The target was the rod shape-determining protein RodA from Neisseria.

Target sequence: MKITENHLAEATSFFSSSQGILQIGEQTYSEPICWQDGKISIVPQATIGELNEQIFISAIEAAENHPEVIIIGTGAKQQFMHPKIAAALSTYGVGLECMNTASACRTLVLLQGEGRSTWAWLWP

Starting nanobody, numbered sequentially along the chain: QVQLQESGGGLVQAGGSLRVSCAASGRTSDLYLMAWFRQAPGKEREFLAAMSRRGGTLYGDSVRGRFTISRDYAKNSVDLQLDGLRPEDTAVYYCAASSRLAASFSEEDYDYWGQGTQVTVSS

Predicted structure:
């Protein structure tokens, strides 16, 4: 009998975002970060409003493999991104989902249990 | 157009176990996430666990280590194994489903709900 919890044992655990602090594994971040299948980098855009489709397209074109989905954690409150960004990503076969950062962290845990290639931009 | 039916509830002594099952019927091809919630009298619905169509899982903090979500491929159901039951676990247990990718603890994000199955834990 296979239990799906075995997949989660191999994934990096995301803890909930709280009061401007993001926890990924043992590390904490108070600045926006990008997650690309385990690789973490700092995001220079201080707000969601600074994003455009070229930021994501450039990351996709620089990578050897496309993610199946990009998750955006918009901070304590859910914010919306311009629909043109999702439209542009869909031409690469990449899904885009926006939600508050706590929900994004929970979604990333679930997606890693699936074994999906997933990228995320998270604002604490 | 999607119907969710829970089963497996009942009366059990403290320390005992139950397995509740959720069968989905109708237009189920669009469903992505199935979840279990519970609601005790006078309380808000509480998220327990969720499973995606691709086998990802998520658990609420209050039931970590005691409850296990799984898929029964023979019955085509999403089940929740309830172990170490206590009187405070007494509640109506609800199955919920969503076609969206957002893994949420909030009942507002689930589009379909079952009627619920009663679990009663006697001391």

All structures and outcomes here were computed predictions, not laboratory measurements.

## Candidate 1: positions 33 and 56

The binder received glutamine in place of Leu33 (CDR1) and glutamate in place of Gly56 (CDR2). Both original residues grazed the target's Leu110, and Gly56 also brushed Gly113 and Glu114. The candidate was expected to be a weaker binder than the starting design. It had no reliable pose, and neither mutation could be blamed individually.

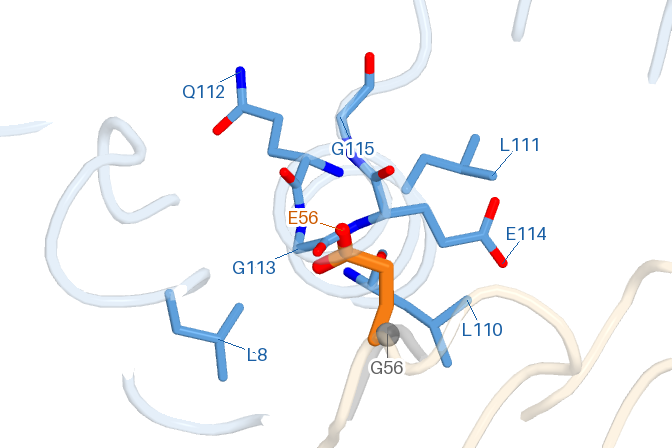
Glutamate in place of Gly56, overlaid on the earlier pose near Leu110 and Glu114, with the old side chain gray, the new one orange and target residues blue. Here and below, any dashes link polar atoms that lie close in one sampled model; the text counts only contacts that most of the models share.

## Candidate 2: positions 33, 56 and 105

This candidate carried tyrosine in place of Leu33, serine in place of Gly56 and asparagine in place of Phe105, a CDR3 residue resting against the target's Arg106. It too was expected to bind more weakly than the starting design. No dependable pose emerged to explain why.

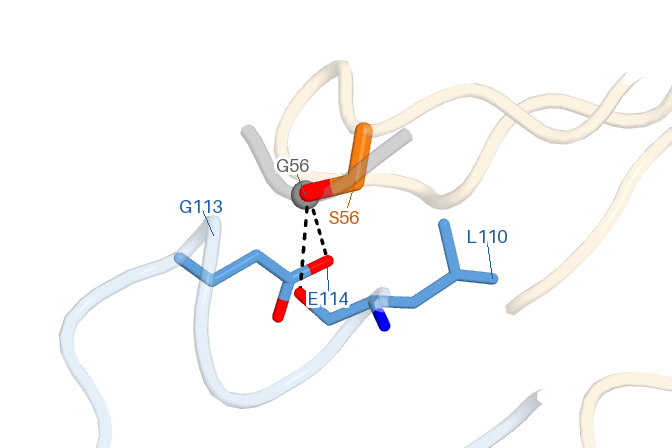
Serine in place of Gly56, with target Leu110, Gly113 and Glu114.

## Candidate 3: position 56

Aspartate in place of Gly56 was tested alone, at the light contact with target residues Leu110, Gly113 and Glu114. A weaker binder was expected, and the starting design remained the current lead. The pose was uncertain, but the added side chain may have crowded the target or been repelled by Glu114.

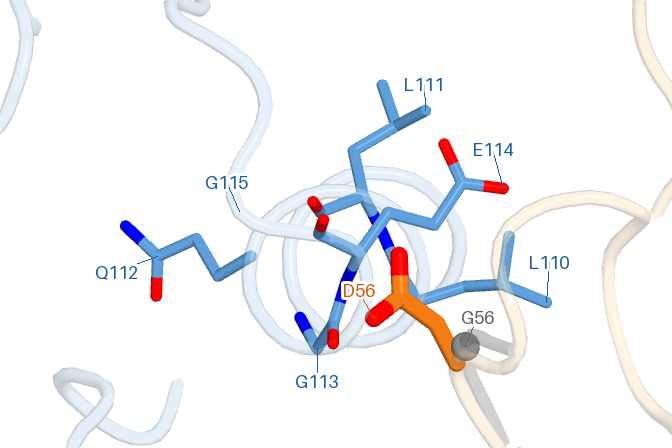
Aspartate in place of Gly56, overlaid on the earlier pose near target Leu110, Gly113 and Glu114.

## Candidate 4: positions 30, 58 and 103

The mutations were serine in place of Asp30 (CDR1), threonine in place of Leu58 (CDR2) and valine in place of Ala103 (CDR3). Asp30 had no persistent contact, Leu58 lay against the target's Arg106 and Val109, and Ala103 met Thr107 and Leu110, with a backbone hydrogen bond to Thr107.

Expected to be a stronger binder, this candidate became the current lead. Thr58 hydrogen-bonded to the backbone of Arg106 and packed against that residue and Leu110. Val103 only skimmed the target's Ser103, and Ser30 stayed free. The binder's Phe47 and Leu101 gained contacts with Arg106 and Thr107, respectively. A resettled fit along this helix may have helped, although no mutation could be credited alone.

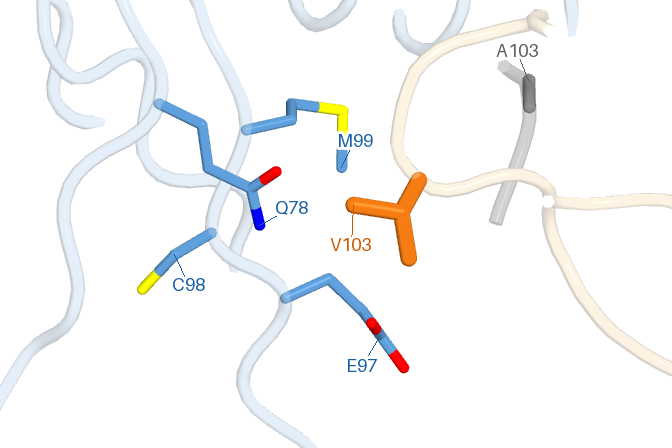
Valine in place of Ala103, with the old binder overlaid on the new pose near target Gln78, Glu97, Cys98 and Met99.

## Candidate 5: positions 54, 101 and 103

The binder took aspartate in place of Arg54, tryptophan in place of Leu101 and methionine in place of Val103. In CDR2, Arg54 had formed a salt bridge with the target's Glu68 and lain against Glu114 and the like-charged Arg116. Leu101 had contacted Thr107 and Leu111, while Val103 grazed Ser103.

The expectation was a far weaker binder than the current lead, with no trustworthy pose. Charge reversal beside the target's glutamates and added bulk in CDR3 were both plausible causes.

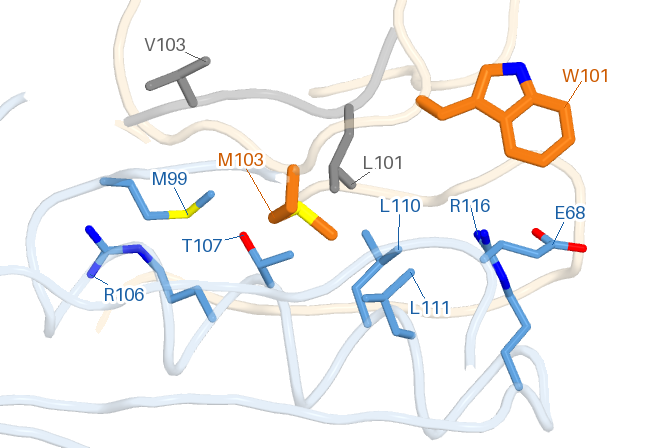
Methionine in place of Val103 and tryptophan in place of Leu101, overlaid on the earlier pose near target Met99, Thr107 and Leu111.

## Candidate 6: positions 56, 103 and 104

Serine in place of Gly56 was combined with alanine in place of Val103 and valine in place of Ser104. The glycine had brushed the target around Leu110, both CDR3 residues had grazed its Ser103, and Ser104 also approached Arg106. This was expected to be a much weaker binder. No pose was reliable, though losing the glycine again was one possible cause.

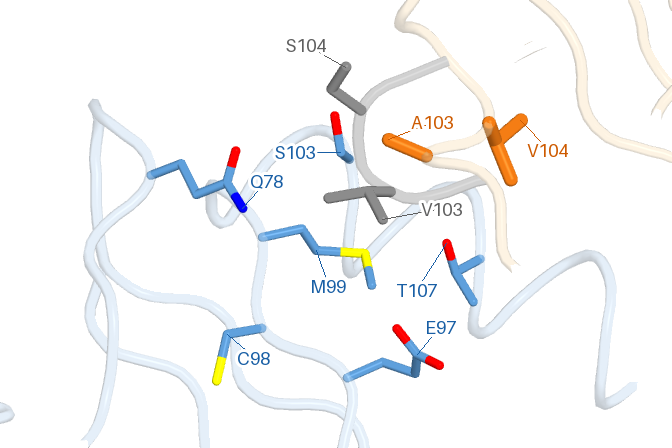
Alanine in place of Val103 and valine in place of Ser104, overlaid on the earlier pose near target Met99, Ser103 and Thr107.

## Candidate 7: position 101

Phenylalanine in place of Leu101 enlarged a CDR3 side chain nestled against the target's Thr107 and Leu111. The result was expected to be a weaker binder. The ring kept both contacts and added Val69, Ile71 and Glu97, so contacts alone did not explain the decline. Its rigid shape may have suited the site less well.

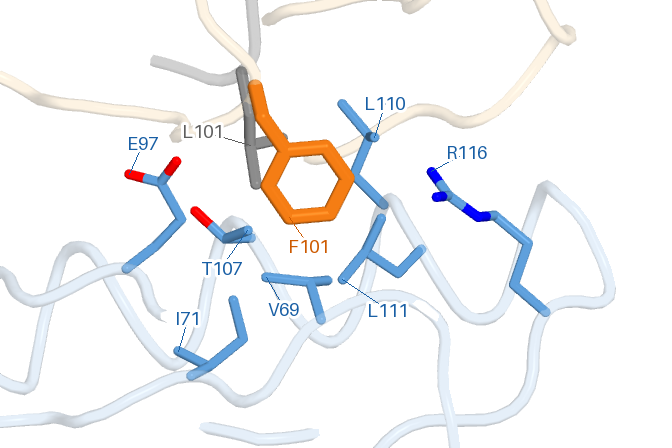
Phenylalanine in place of Leu101, among target Val69, Ile71, Glu97, Thr107 and Leu111.

## Candidate 8: positions 50, 59 and 104

This candidate had arginine in place of Ala50 and phenylalanine in place of Tyr59, both in CDR2, with asparagine in place of Ser104. Ala50 had lightly touched the target's Leu110, Tyr59 had no lasting contact, and Ser104 had skimmed Ser103 and Arg106. A far weaker binder was expected. The pose was unresolved, although a large charged residue beside Leu110 was a possible liability.

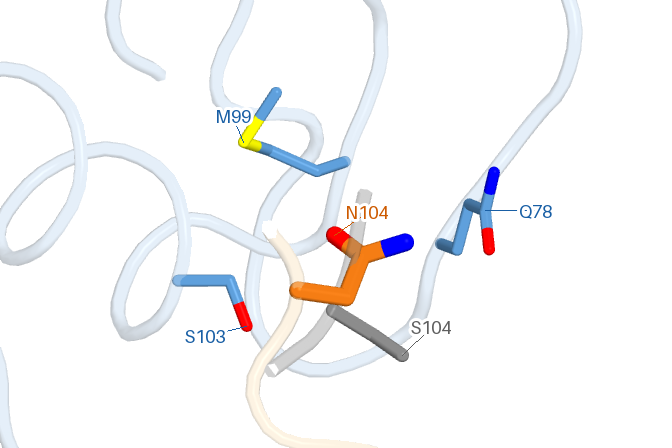
Asparagine in place of Ser104, overlaid on the earlier pose near target Gln78, Met99 and Ser103.

## Candidate 9: position 105

The sole mutation was aspartate in place of Phe105, whose ring had rested on the target's Arg106. The candidate was expected to be a far stronger binder and became the current lead. Asp105 retained the packing and added a salt bridge to Arg106, suggesting that this arginine was better served by an opposite charge than by an aromatic surface.

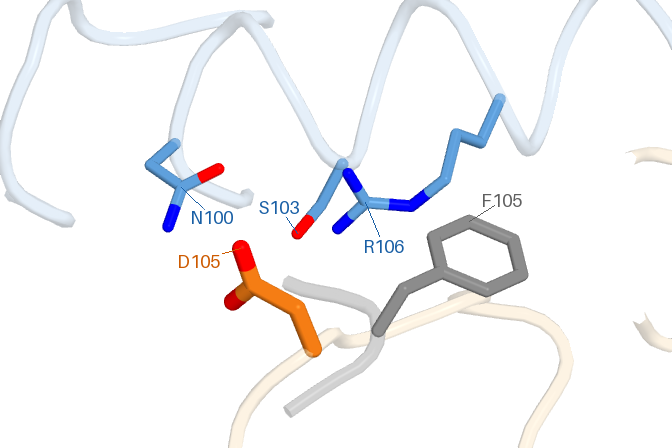
Aspartate in place of Phe105, with the old binder overlaid on the new pose near target Asn100, Ser103 and Arg106.

## Candidate 10: position 58

Leucine in place of Thr58 restored the starting residue. The threonine had hydrogen-bonded to the target's Arg106 backbone and packed against Arg106, Val109 and Leu110. The reversion was expected to give a weaker binder.

Leucine kept the packing but not the hydrogen bond. The binder's Leu33 and Phe47 also lost contact with Leu110 and Arg106, respectively, and Arg54 lost a salt bridge to Glu114. Leucine apparently offered too little in return.

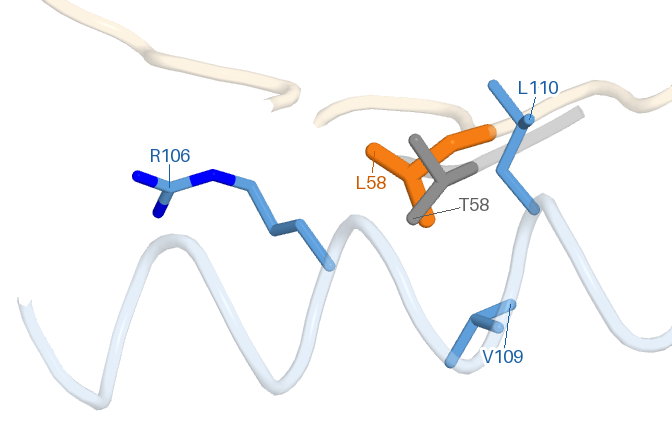
Leucine in place of Thr58, beside target Arg106, Val109 and Leu110.

## Candidate 11: positions 58 and 99

Phenylalanine in place of Thr58 altered the same contact with the target's helix, while leucine in place of Ser99 changed a CDR3 residue with no steady partner. Together they gave what was expected to be a stronger binder, and both were carried forward.

Phe58 lay against Arg106 and Val109 without the hydrogen bond, and Leu99 remained unengaged. The binder also lost its Leu33 and Phe47 contacts and Tyr32's hydrogen bond to Glu114, so the contacts did not explain the gain. The ring may have covered the helix better, or Leu99 may have steadied its loop.

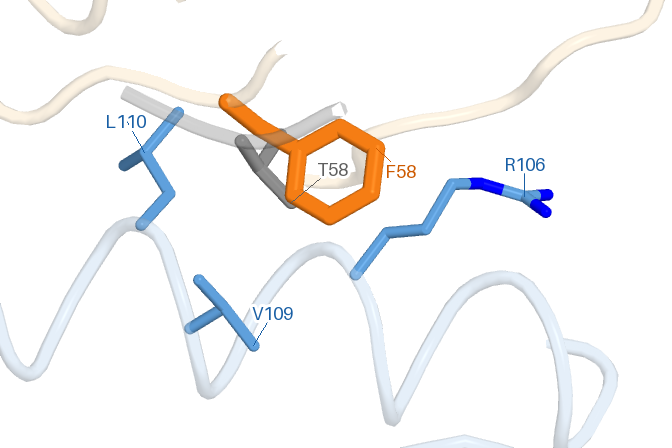
Phenylalanine in place of Thr58, beside target Arg106, Val109 and Leu110.

## Candidate 12: position 50

Proline in place of Ala50 changed a residue just within reach of the target's Leu110. Relative to the current lead, a weaker binder was expected. Proline packed more fully against Leu110, but its constrained backbone may have strained the start of CDR2.

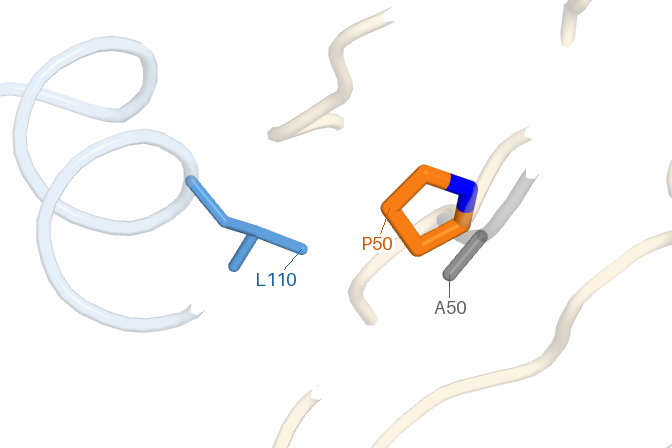
Proline in place of Ala50, next to target Leu110.

## Candidate 13: position 103

Isoleucine in place of Val103 added one carbon. By this stage the valine packed against the target's Arg106, Thr107 and Leu110, with backbone hydrogen bonds to the first two. The candidate was expected to be a much weaker binder. Isoleucine preserved these contacts and added a backbone hydrogen bond to the target's Ser103, leaving the decline unexplained, though space may have been tight.

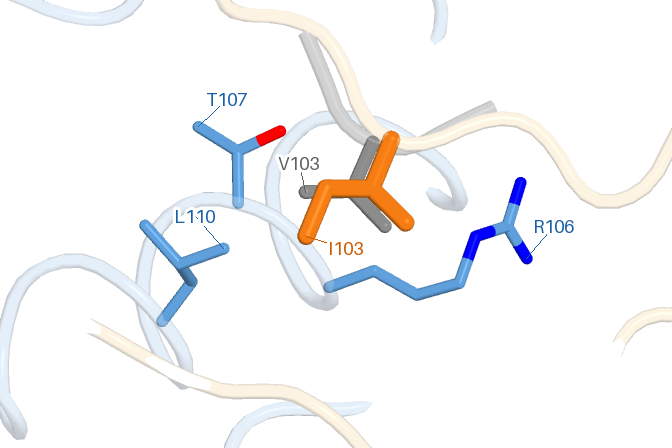
Isoleucine in place of Val103, against target Arg106, Thr107 and Leu110.

## Candidate 14: position 56

Threonine in place of Gly56 introduced a neutral, branched side chain where the binder skimmed the target's Leu110 and Glu114. It was expected to make a far weaker binder and yielded no credible pose. Charge repulsion could not account for this, so the position probably needed glycine's small size or backbone freedom.

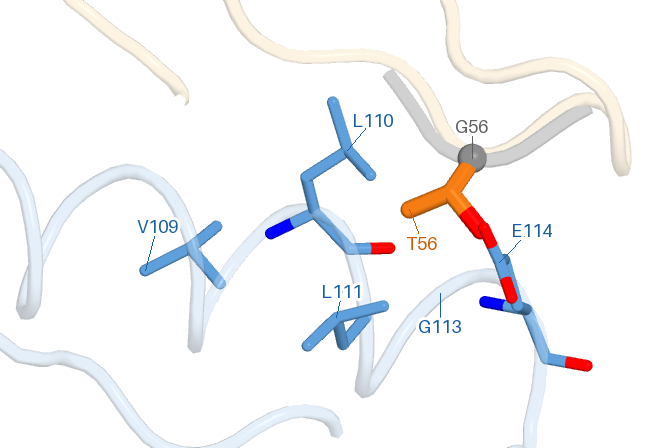
Threonine in place of Gly56, overlaid on the earlier pose near target Leu110, Gly113 and Glu114.

## Candidate 15: position 101

Asparagine in place of Leu101 made polar a side chain that now lay against the target's Glu97 and Leu111. A much weaker binder was expected. Asparagine kept Glu97 but lost Leu111, suggesting that hydrophobic packing mattered here, provided the shape also fitted.

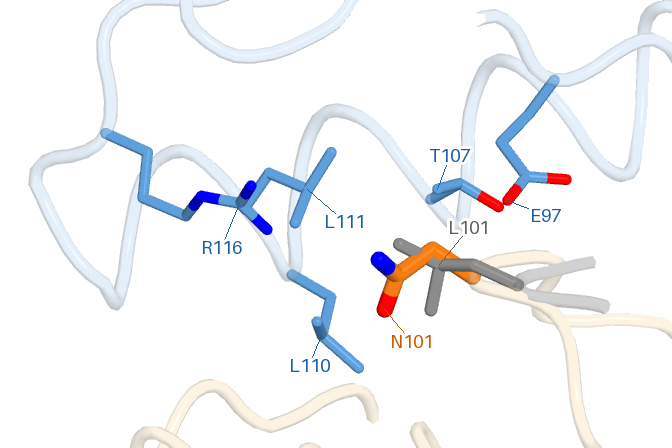
Asparagine in place of Leu101, near target Glu97, Thr107 and Leu111.

## Candidate 16: positions 33, 52 and 56

The mutations were isoleucine in place of Leu33, arginine in place of Ser52 and proline in place of Gly56. Ser52, in CDR2, had packed against the target's Leu110 and hydrogen-bonded to Glu114. The other two had grazed Leu110, with Gly56 also near Glu114. This candidate was expected to be a far weaker binder and had no dependable pose. Crowding around Leu110 was plausible, but the mutations' effects could not be separated.

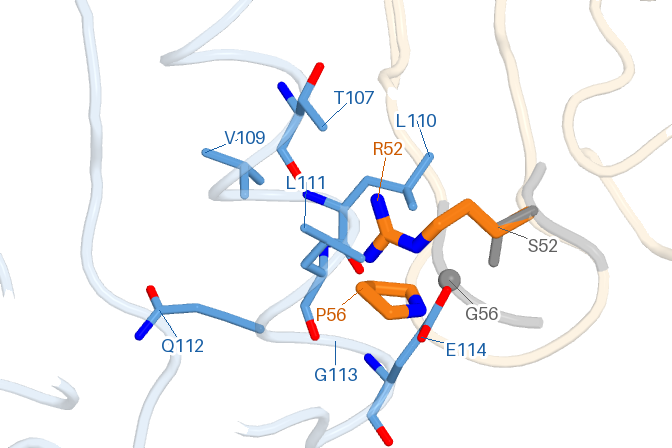
Arginine in place of Ser52 and proline in place of Gly56, overlaid on the earlier pose near target Leu110 and Glu114.

## The final design and the target's preferences

Candidate 11 was the best overall, with a confidently modelled interface, and was expected to be a far stronger binder than the starting design. It carried the new residues Ser30, Phe58, Leu99, Val103 and Asp105.

Final sequence: QVQLQESGGGLVQAGGSLRVSCAASGRTSSLYLMAWFRQAPGKEREFLAAMSRRGGTFYGDSVRGRFTISRDYAKNSVDLQLDGLRPEDTAVYYCAASLRLAVSDSEEDYDYWGQGTQVTVSS

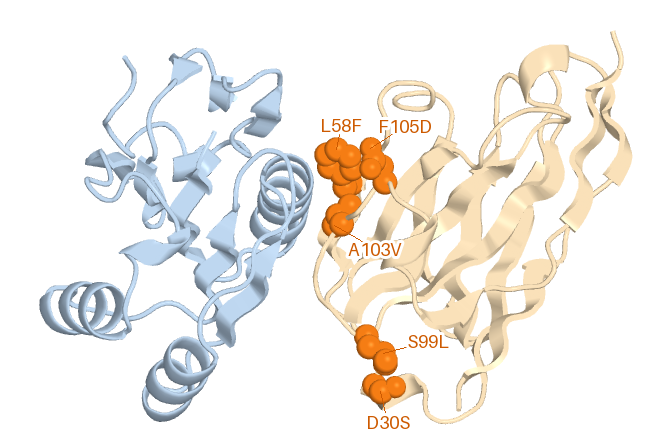
The final complex, with the target pale blue, the binder pale orange and side chains differing from the start as orange spheres.

The predictions favored a binder fitted closely to the target's helix from Arg106 to Glu114. The clearest preference was for aspartate at binder position 105, paired with Arg106. Hydrophobic packing came from Phe58 on Arg106 and Val109, Leu101 on Glu97 and Leu111, Ala102 on Met99, and Val103 on Arg106, Thr107 and Leu110. Threonine was also favored over leucine at 58. The binder's Ser52 donated a polar contact to Glu114 and its Arg54 supplied a positive charge to Glu68, although neither was tested alone.

The predictions disfavored replacing the binder's Gly56, placing proline at 50, enlarging Val103 to isoleucine, or exchanging Leu101 for phenylalanine or asparagine. They favored complementary charge and closely matched side-chain size over simply adding contacts.